The target is a bacterial Imm33-like domain-containing protein: MQNAARTLPNARQKQTCDKYQLPQHPPEDMVAIALDTLQSSPIYGTRIALPENGTISWFIHCGEHSSESGFYQALHTCHLEDTLPEVVPYLFLPEGTKFIIDRAGYEDVWTDETE

The starting binder is a nanobody: QVQLQESGGGLVQPGSSLRLSCAASGFTFDKYNMHWVRQAPGKGPEWVSIINRNGNRVNYATSVKGRFSISRDNPSKTLYLQMNSLRPEDSAVYYCARYDSSSEYSGGDPGWYYYRGQGTQVTVSS

Predicted complex (target, then binder):
Amino acid sequence: MQNAARTLPNARQKQTCDKYQLPQHPPEDMVAIALDTLQSSPIYGTRIALPENGTISWFIHCGEHSSESGFYQALHTCHLEDTLPEVVPYLFLPEGTKFIIDRAGYEDVWTDETE
Amino acid sequence: QVQLQESGGGLVQPGSSLRLSCAASGFTFDKYNMHWVRQAPGKGPEWVSIINRNGNRVNYATSVKGRFSISRDNPSKTLYLQMNSLRPEDSAVYYCARYDSSSEYSGGDPGWYYYRGQGTQVTVSS
């Protein structure tokens, strides 16, 4: 499906937001993803509050994180279905959401919101 | 502040078992997933296992699956790693970790950080 469909979640994306009782928030056109890590596990994602003038809120990597320059690459969000489809159901989770998933049924989704 | 203290390591023969413990303080333990990470001399850190906040979902690196078992006791704020059928390749310093992304921004990369202790040495040799 084309980029125009990203303003509305697909059924799995809606189901994920409903499961965690979280509002739906459309992803940006791009995500930050560590493409050299895709063979590792687990899969980690965090959605930051979009900074002023920022265009990417989702940061995704697998296995070990690195703070070295160039660890993340920008990828069109619509390409995730081909590149790392396991994260697609989570893309409508709101800013502040984190997830850890794998390819074998592990799933943990939470936010940093506190009492 | 986050504090983690690992214990239970030692020198053992191949095929032995060890149980590692990690005492946690300085954060609300039951609101965080927890990890074990290990580091052998001259190598980078290797993820070993993860357990979710209430302890009902776990996973392992392929190299240890079937031999290691992660668990947690939230009331006592303690994380465990049961290591069975130990092999020389398992020799490493083992760290208990809260692996979490930073809520602080610095140029748009939140980062993912280990909060970990000093580690406990496991040495498997004949």

Residues are numbered sequentially along each chain, not by an antibody scheme. All structures and binding outcomes are computational estimates, and none has been measured.

The site spans target strands and loops, combining hydrophobic and aromatic residues (Tyr44, Phe59, Tyr72, Ile100, Tyr106, Trp110) with His61, His65, Lys98 and several acids (Glu64, Asp102, Asp108, Glu115). The nanobody meets it with all three complementarity-determining regions (CDRs) and framework Trp47. Each variant is compared with its parent, the best design up to that point.

## Variant 1: positions 52 and 99

Changing asparagine 52 to valine in CDR2 and tyrosine 99 to aspartate in CDR3 is predicted to be severely damaging. In the parent, Asn52 rests against target Asp108, while Tyr99 lies against target Tyr44 and hydrogen-bonds to target His61 and the His65 backbone. The variant cannot be placed reliably on the target. Losing the aromatic ring may matter, but the two substitutions cannot be separated.

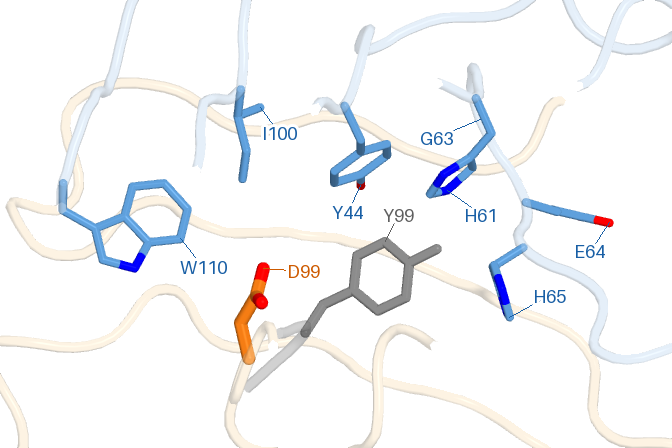
Tyrosine 99 to aspartate, with the old side chain gray, the new one orange, and target residues including Tyr44, His61 and His65 blue. These views use one predicted model apiece and draw its polar contacts as dashes; the discussion ignores those that don't recur across predictions.

## Variant 2: positions 57 and 111

Arginine 57 to glycine in CDR2, with glycine 111 to leucine in CDR3, has a negative predicted effect. Binder Arg57 had contacted target Tyr106 and the Gly105 backbone, whereas Gly111 only grazed target His65. No dependable complex emerges, so lost contacts and altered loop shape both remain possible causes.

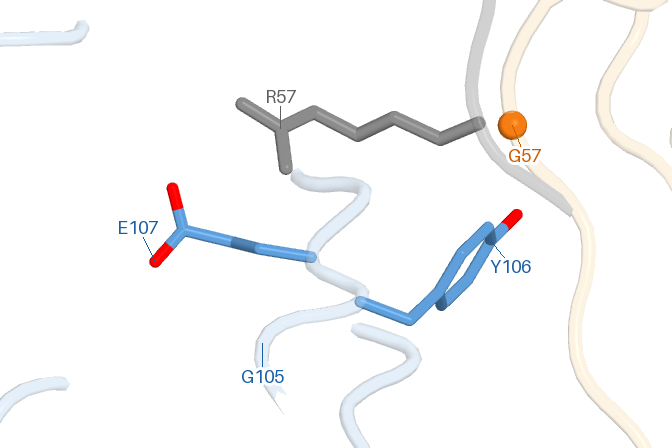
Arginine 57 to glycine, beside target Gly105, Tyr106 and Glu107.

## Variant 3: position 101

With serine 101 to aspartate in CDR3, the modelled interaction gets weaker. The serine hydrogen-bonds to target Thr46 and Lys98. Although a carboxylate might be expected to suit the lysine, the variant's placement is uncertain, perhaps because this spot accommodates a small hydroxyl better than a charged group.

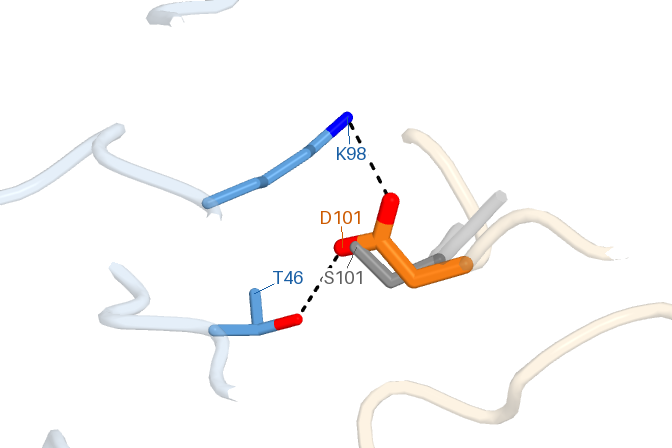
Serine 101 to aspartate, beside target Thr46 and Lys98.

## Variant 4: positions 33, 58 and 114

Asparagine 33 to arginine in CDR1, valine 58 to phenylalanine in CDR2 and tyrosine 114 to asparagine in CDR3 together have a strongly positive predicted effect. All three are carried forward.

Where Asn33 offered a hydrogen bond to target Asp108, Arg33 forms salt bridges with target Asp108 and Glu115 and lies against Ile100 and Trp110. Binder Arg53 switches from Asp108 to Glu115. Binder position 58 still only brushes target Tyr106, and Asn114 keeps a hydrogen bond to target Glu64. Arginine, with a long aliphatic stem and a cationic tip, is the likeliest contributor on this partly hydrophobic, partly acidic patch, although it is not isolated here.

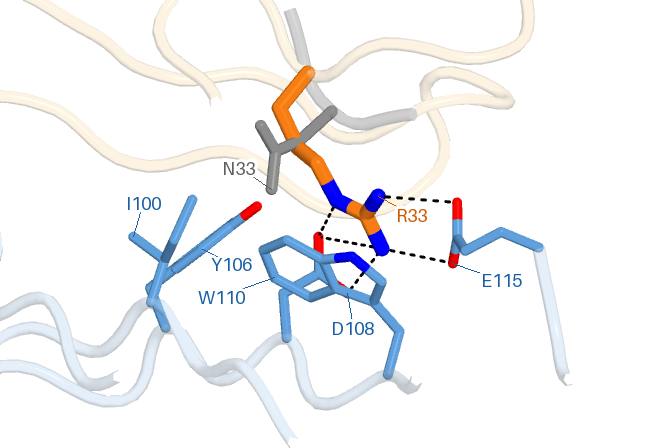
Asparagine 33 to arginine, among target Ile100, Asp108, Trp110 and Glu115.

## Variant 5: positions 33 and 55

Returning arginine 33 to asparagine while changing glycine 55 to glutamate in CDR2 is inferior by the score. Asn33 retains only a hydrogen bond to target Asp108, and binder Arg53 leaves target Glu115 for Asp108. Binder Glu55 makes no persistent contact, which points to the lost arginine, though the added negative charge may contribute.

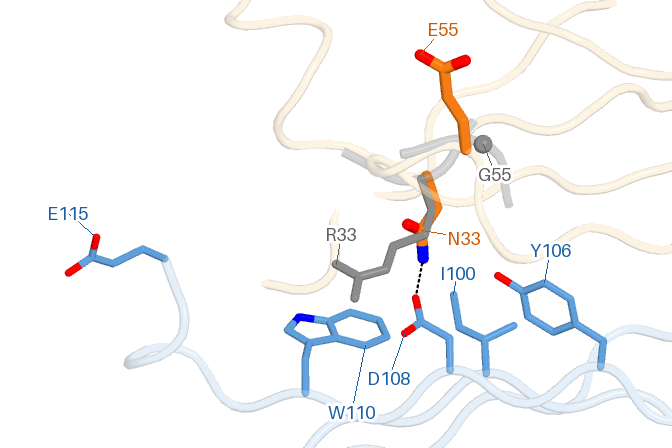
Arginine 33 to asparagine and glycine 55 to glutamate, with target Asp108, Trp110 and Glu115.

## Variant 6: position 109

Aspartate 109 to glycine in CDR3 is predicted to be advantageous, giving a new parent. The aspartate had leaned on target Phe59 and Tyr72, which glycine scarcely reaches. However, the backbone of neighbouring binder Pro110 gains hydrogen bonds to target His65 and Tyr72, while binder His35 loses contact with target Tyr44. Glycine may let the loop settle closer, and it removes a charge from an aromatic surface.

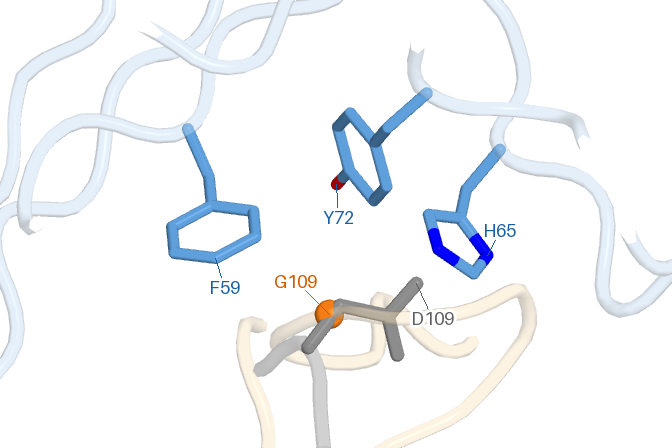
Aspartate 109 to glycine, near target Phe59, His65 and Tyr72.

## Variant 7: position 53

The modelled interaction weakens on changing arginine 53 to glutamate in CDR2. A salt bridge to target Glu115 gives way to a carboxylate near target Asp108, and binder Arg33 also loses its contacts with target Glu115 and Ile100. Charge repulsion plausibly unsettles the surrounding network.

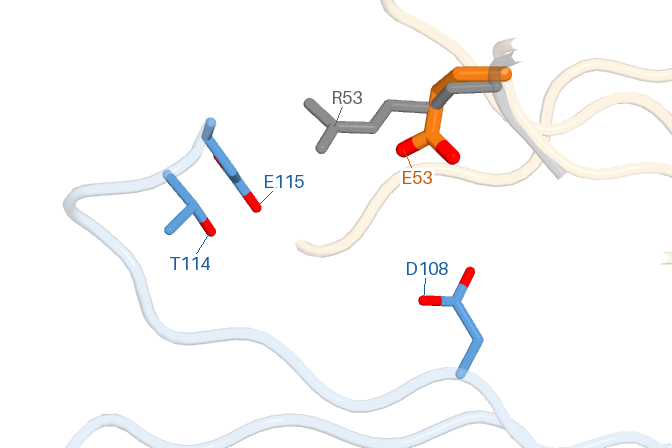
Arginine 53 to glutamate, near target Asp108, Thr114 and Glu115.

## Variant 8: positions 33, 51 and 109

The predicted effect is negative for arginine 33 to aspartate, combined with isoleucine 51 to valine in CDR2 and glycine 109 to methionine. Asp33 hydrogen-bonds to target Tyr106 but forfeits the salt bridges and sits near the like-charged target Asp108. Binder position 51 remains marginal, Met109 meets target Phe59, and the nanobody shifts on the site. The charge reversal is a likely cause, though not a separable one.

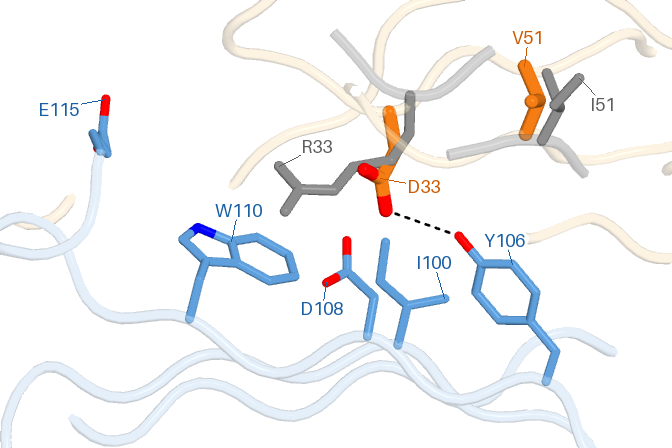
Arginine 33 to aspartate and isoleucine 51 to valine, with target Ile100, Tyr106 and Asp108.

## Variant 9: positions 99, 105 and 107

Three CDR3 substitutions, tyrosine 99 to isoleucine, tyrosine 105 to isoleucine and glycine 107 to valine, are predicted to be tolerated without clear gain, so the parent is retained. Ile99 still lies against target Tyr44 but loses the hydrogen bonds to target His61, Gly63 and His65. Binder Ile105 sits more firmly on target Ile48, and Val107 finds no lasting partner. Set beside variant 1, this suggests that hydrophobic contact matters most at position 99, although Ile105 could be offsetting a loss.

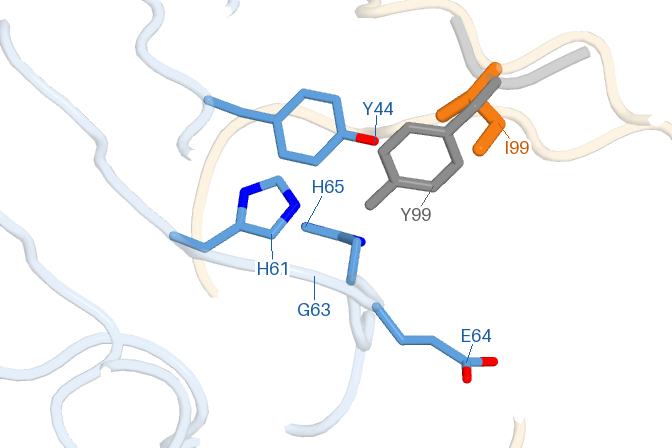
Tyrosine 99 to isoleucine, beside target Tyr44, His61 and His65.

## Variant 10: position 33

On its own, arginine 33 to serine makes the modelled interaction much weaker. Serine hydrogen-bonds to target Asp108 but does not reach Ile100, Trp110 or Glu115. Binder Trp112 picks up the two hydrophobic contacts, while binder Tyr99 loses its hydrogen bonds. This single substitution shows directly how much the prediction depends on Arg33.

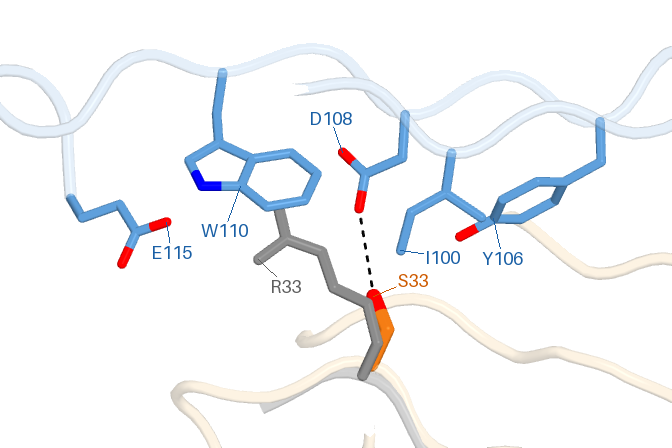
Arginine 33 to serine, among target Ile100, Asp108, Trp110 and Glu115.

## Variant 11: positions 33, 58 and 114

Arginine 33 to glutamine, phenylalanine 58 to valine and asparagine 114 to tyrosine yield a variant far inferior by the score. Gln33 preserves the packing against target Ile100 and Trp110, but offers only a hydrogen bond to Asp108 in place of the salt bridges. Packing without charge therefore seems insufficient. The two reversions may share responsibility, particularly as binder Tyr114 loses the hydrogen bond to target Glu64.

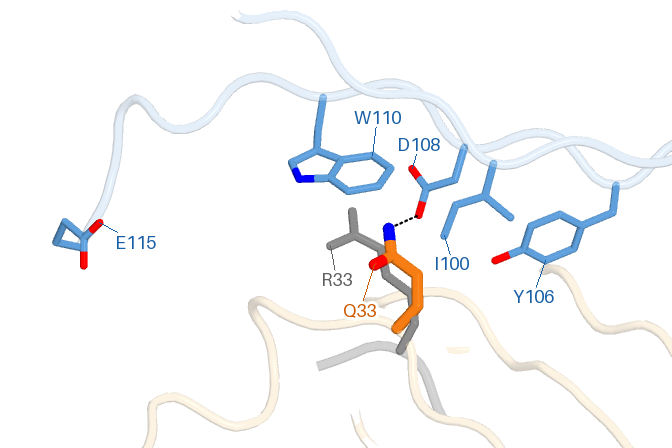
Arginine 33 to glutamine, beside target Ile100, Asp108 and Trp110.

## Variant 12: position 33

For arginine 33 to glutamate, the predicted effect is strongly negative. Glutamate also maintains contact with target Ile100 and Trp110, yet brings its carboxylate close to Asp108. Binder Arg53 again trades target Glu115 for Asp108. Because the packing survives, the result strengthens the inference that position 33 needs positive charge.

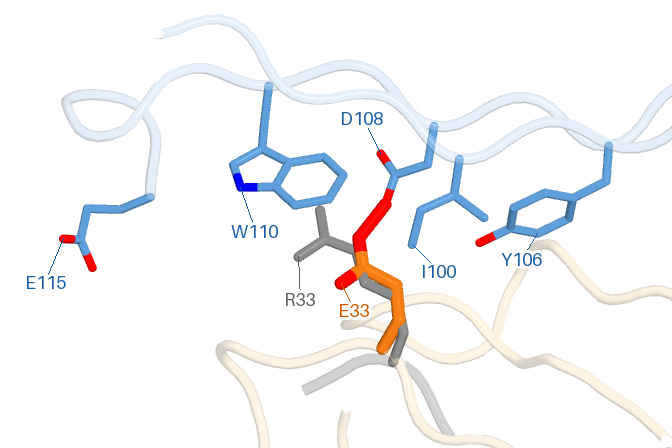
Arginine 33 to glutamate, among target Ile100, Asp108, Trp110 and Glu115.

## Variant 13: position 50

Isoleucine 50 to arginine in CDR2 is predicted to be highly damaging. The new arginine forms a salt bridge with target Asp108 but gives up isoleucine's contacts with target Ile100 and Tyr106. The nanobody moves, its Arg33 leaving target Ile100 and its Arg53 leaving Glu115. Another cation apparently cannot repay the loss of a well-fitted hydrophobic side chain.

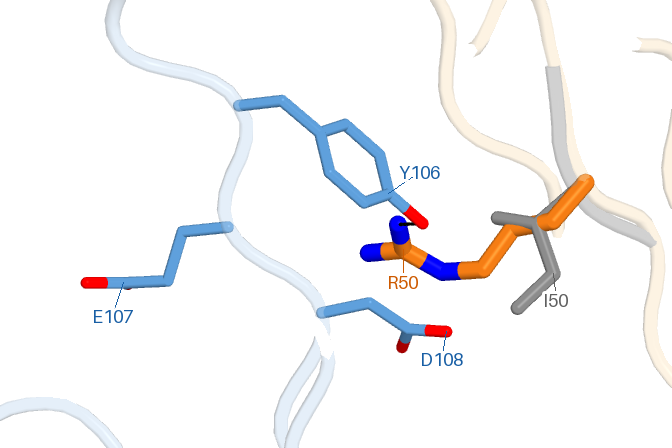
Isoleucine 50 to arginine, with the parent superposed on the new pose, near target Tyr106, Glu107 and Asp108.

## Variant 14: positions 33 and 50

Pairing arginine 33 to tyrosine with isoleucine 50 to tryptophan greatly weakens the modelled interaction. Both parent residues touch target Ile100, so two large rings may crowd each other, and tyrosine cannot supply arginine's salt bridges. Without a trustworthy model of the complex, this remains conjecture.

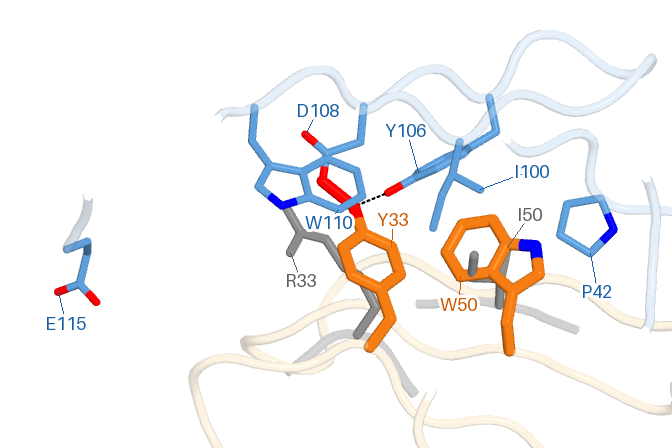
Arginine 33 to tyrosine and isoleucine 50 to tryptophan, with target Ile100, Tyr106, Asp108 and Trp110.

## Variant 15: positions 103 and 114

Serine 103 to aspartate and asparagine 114 to leucine, both in CDR3, make the modelled interaction stronger, and both are kept. Position 103 has no consistent target contact before or after, and Leu114 merely skims target Glu64, to which asparagine was hydrogen-bonded. These local contacts do not explain the gain. Elsewhere, binder Gly107 forms a backbone-to-backbone hydrogen bond with target Tyr72, and binder Pro110 settles against that residue, suggesting an indirect effect on loop conformation.

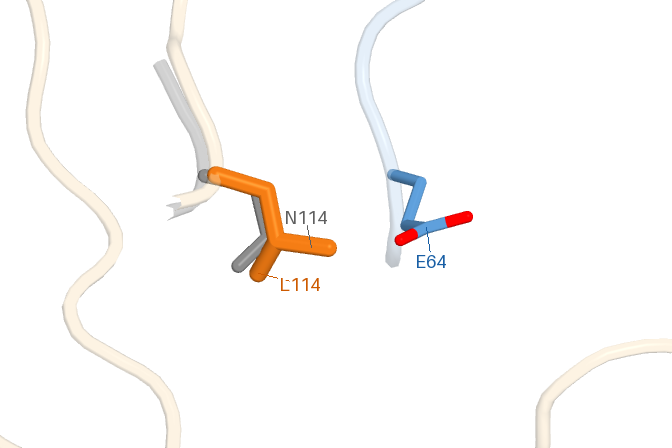
Asparagine 114 to leucine, beside target Glu64.

## What the target favors

Variant 15 is the best design overall: QVQLQESGGGLVQPGSSLRLSCAASGFTFDKYRMHWVRQAPGKGPEWVSIINRNGNRFNYATSVKGRFSISRDNPSKTLYLQMNSLRPEDSAVYYCARYDSSDEYSGGGPGWYLYRGQGTQVTVSS

It differs from the starting nanobody by Arg33, Phe58, Asp103, Gly109 and Leu114. It is far superior by the score, and its interface is predicted with confidence.

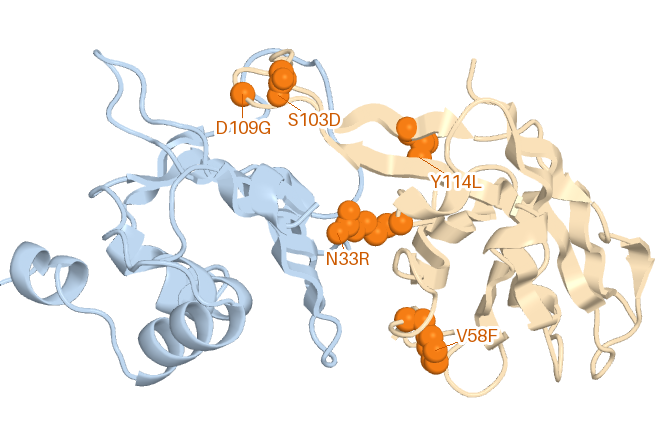
The whole final complex, with the target pale blue, the binder pale orange and side chains that differ from the start as orange spheres.

The predictions favor long, positively charged side chains facing target Asp108 and Glu115: arginine at binder position 53 and, above all, at 33, where it also covers target Ile100 and Trp110. Beside them, position 50 appears to suit a moderately sized hydrophobic residue, such as isoleucine, against target Ile100 and Tyr106. Binder Trp47, Arg57, Asn59 and Trp112 also maintain contacts, but none is tested alone.

In CDR3, the models favor tyrosine, or perhaps isoleucine, at 99 against target Tyr44, a small serine at 101 beside target Lys98, and glycine at 109, which seems to help the loop backbone bond to target His65 and Tyr72. They argue against acidic residues at binder positions 33, 53 and 101, neutral replacements for Arg33, and exchanging the hydrophobic fit of Ile50 for another salt bridge.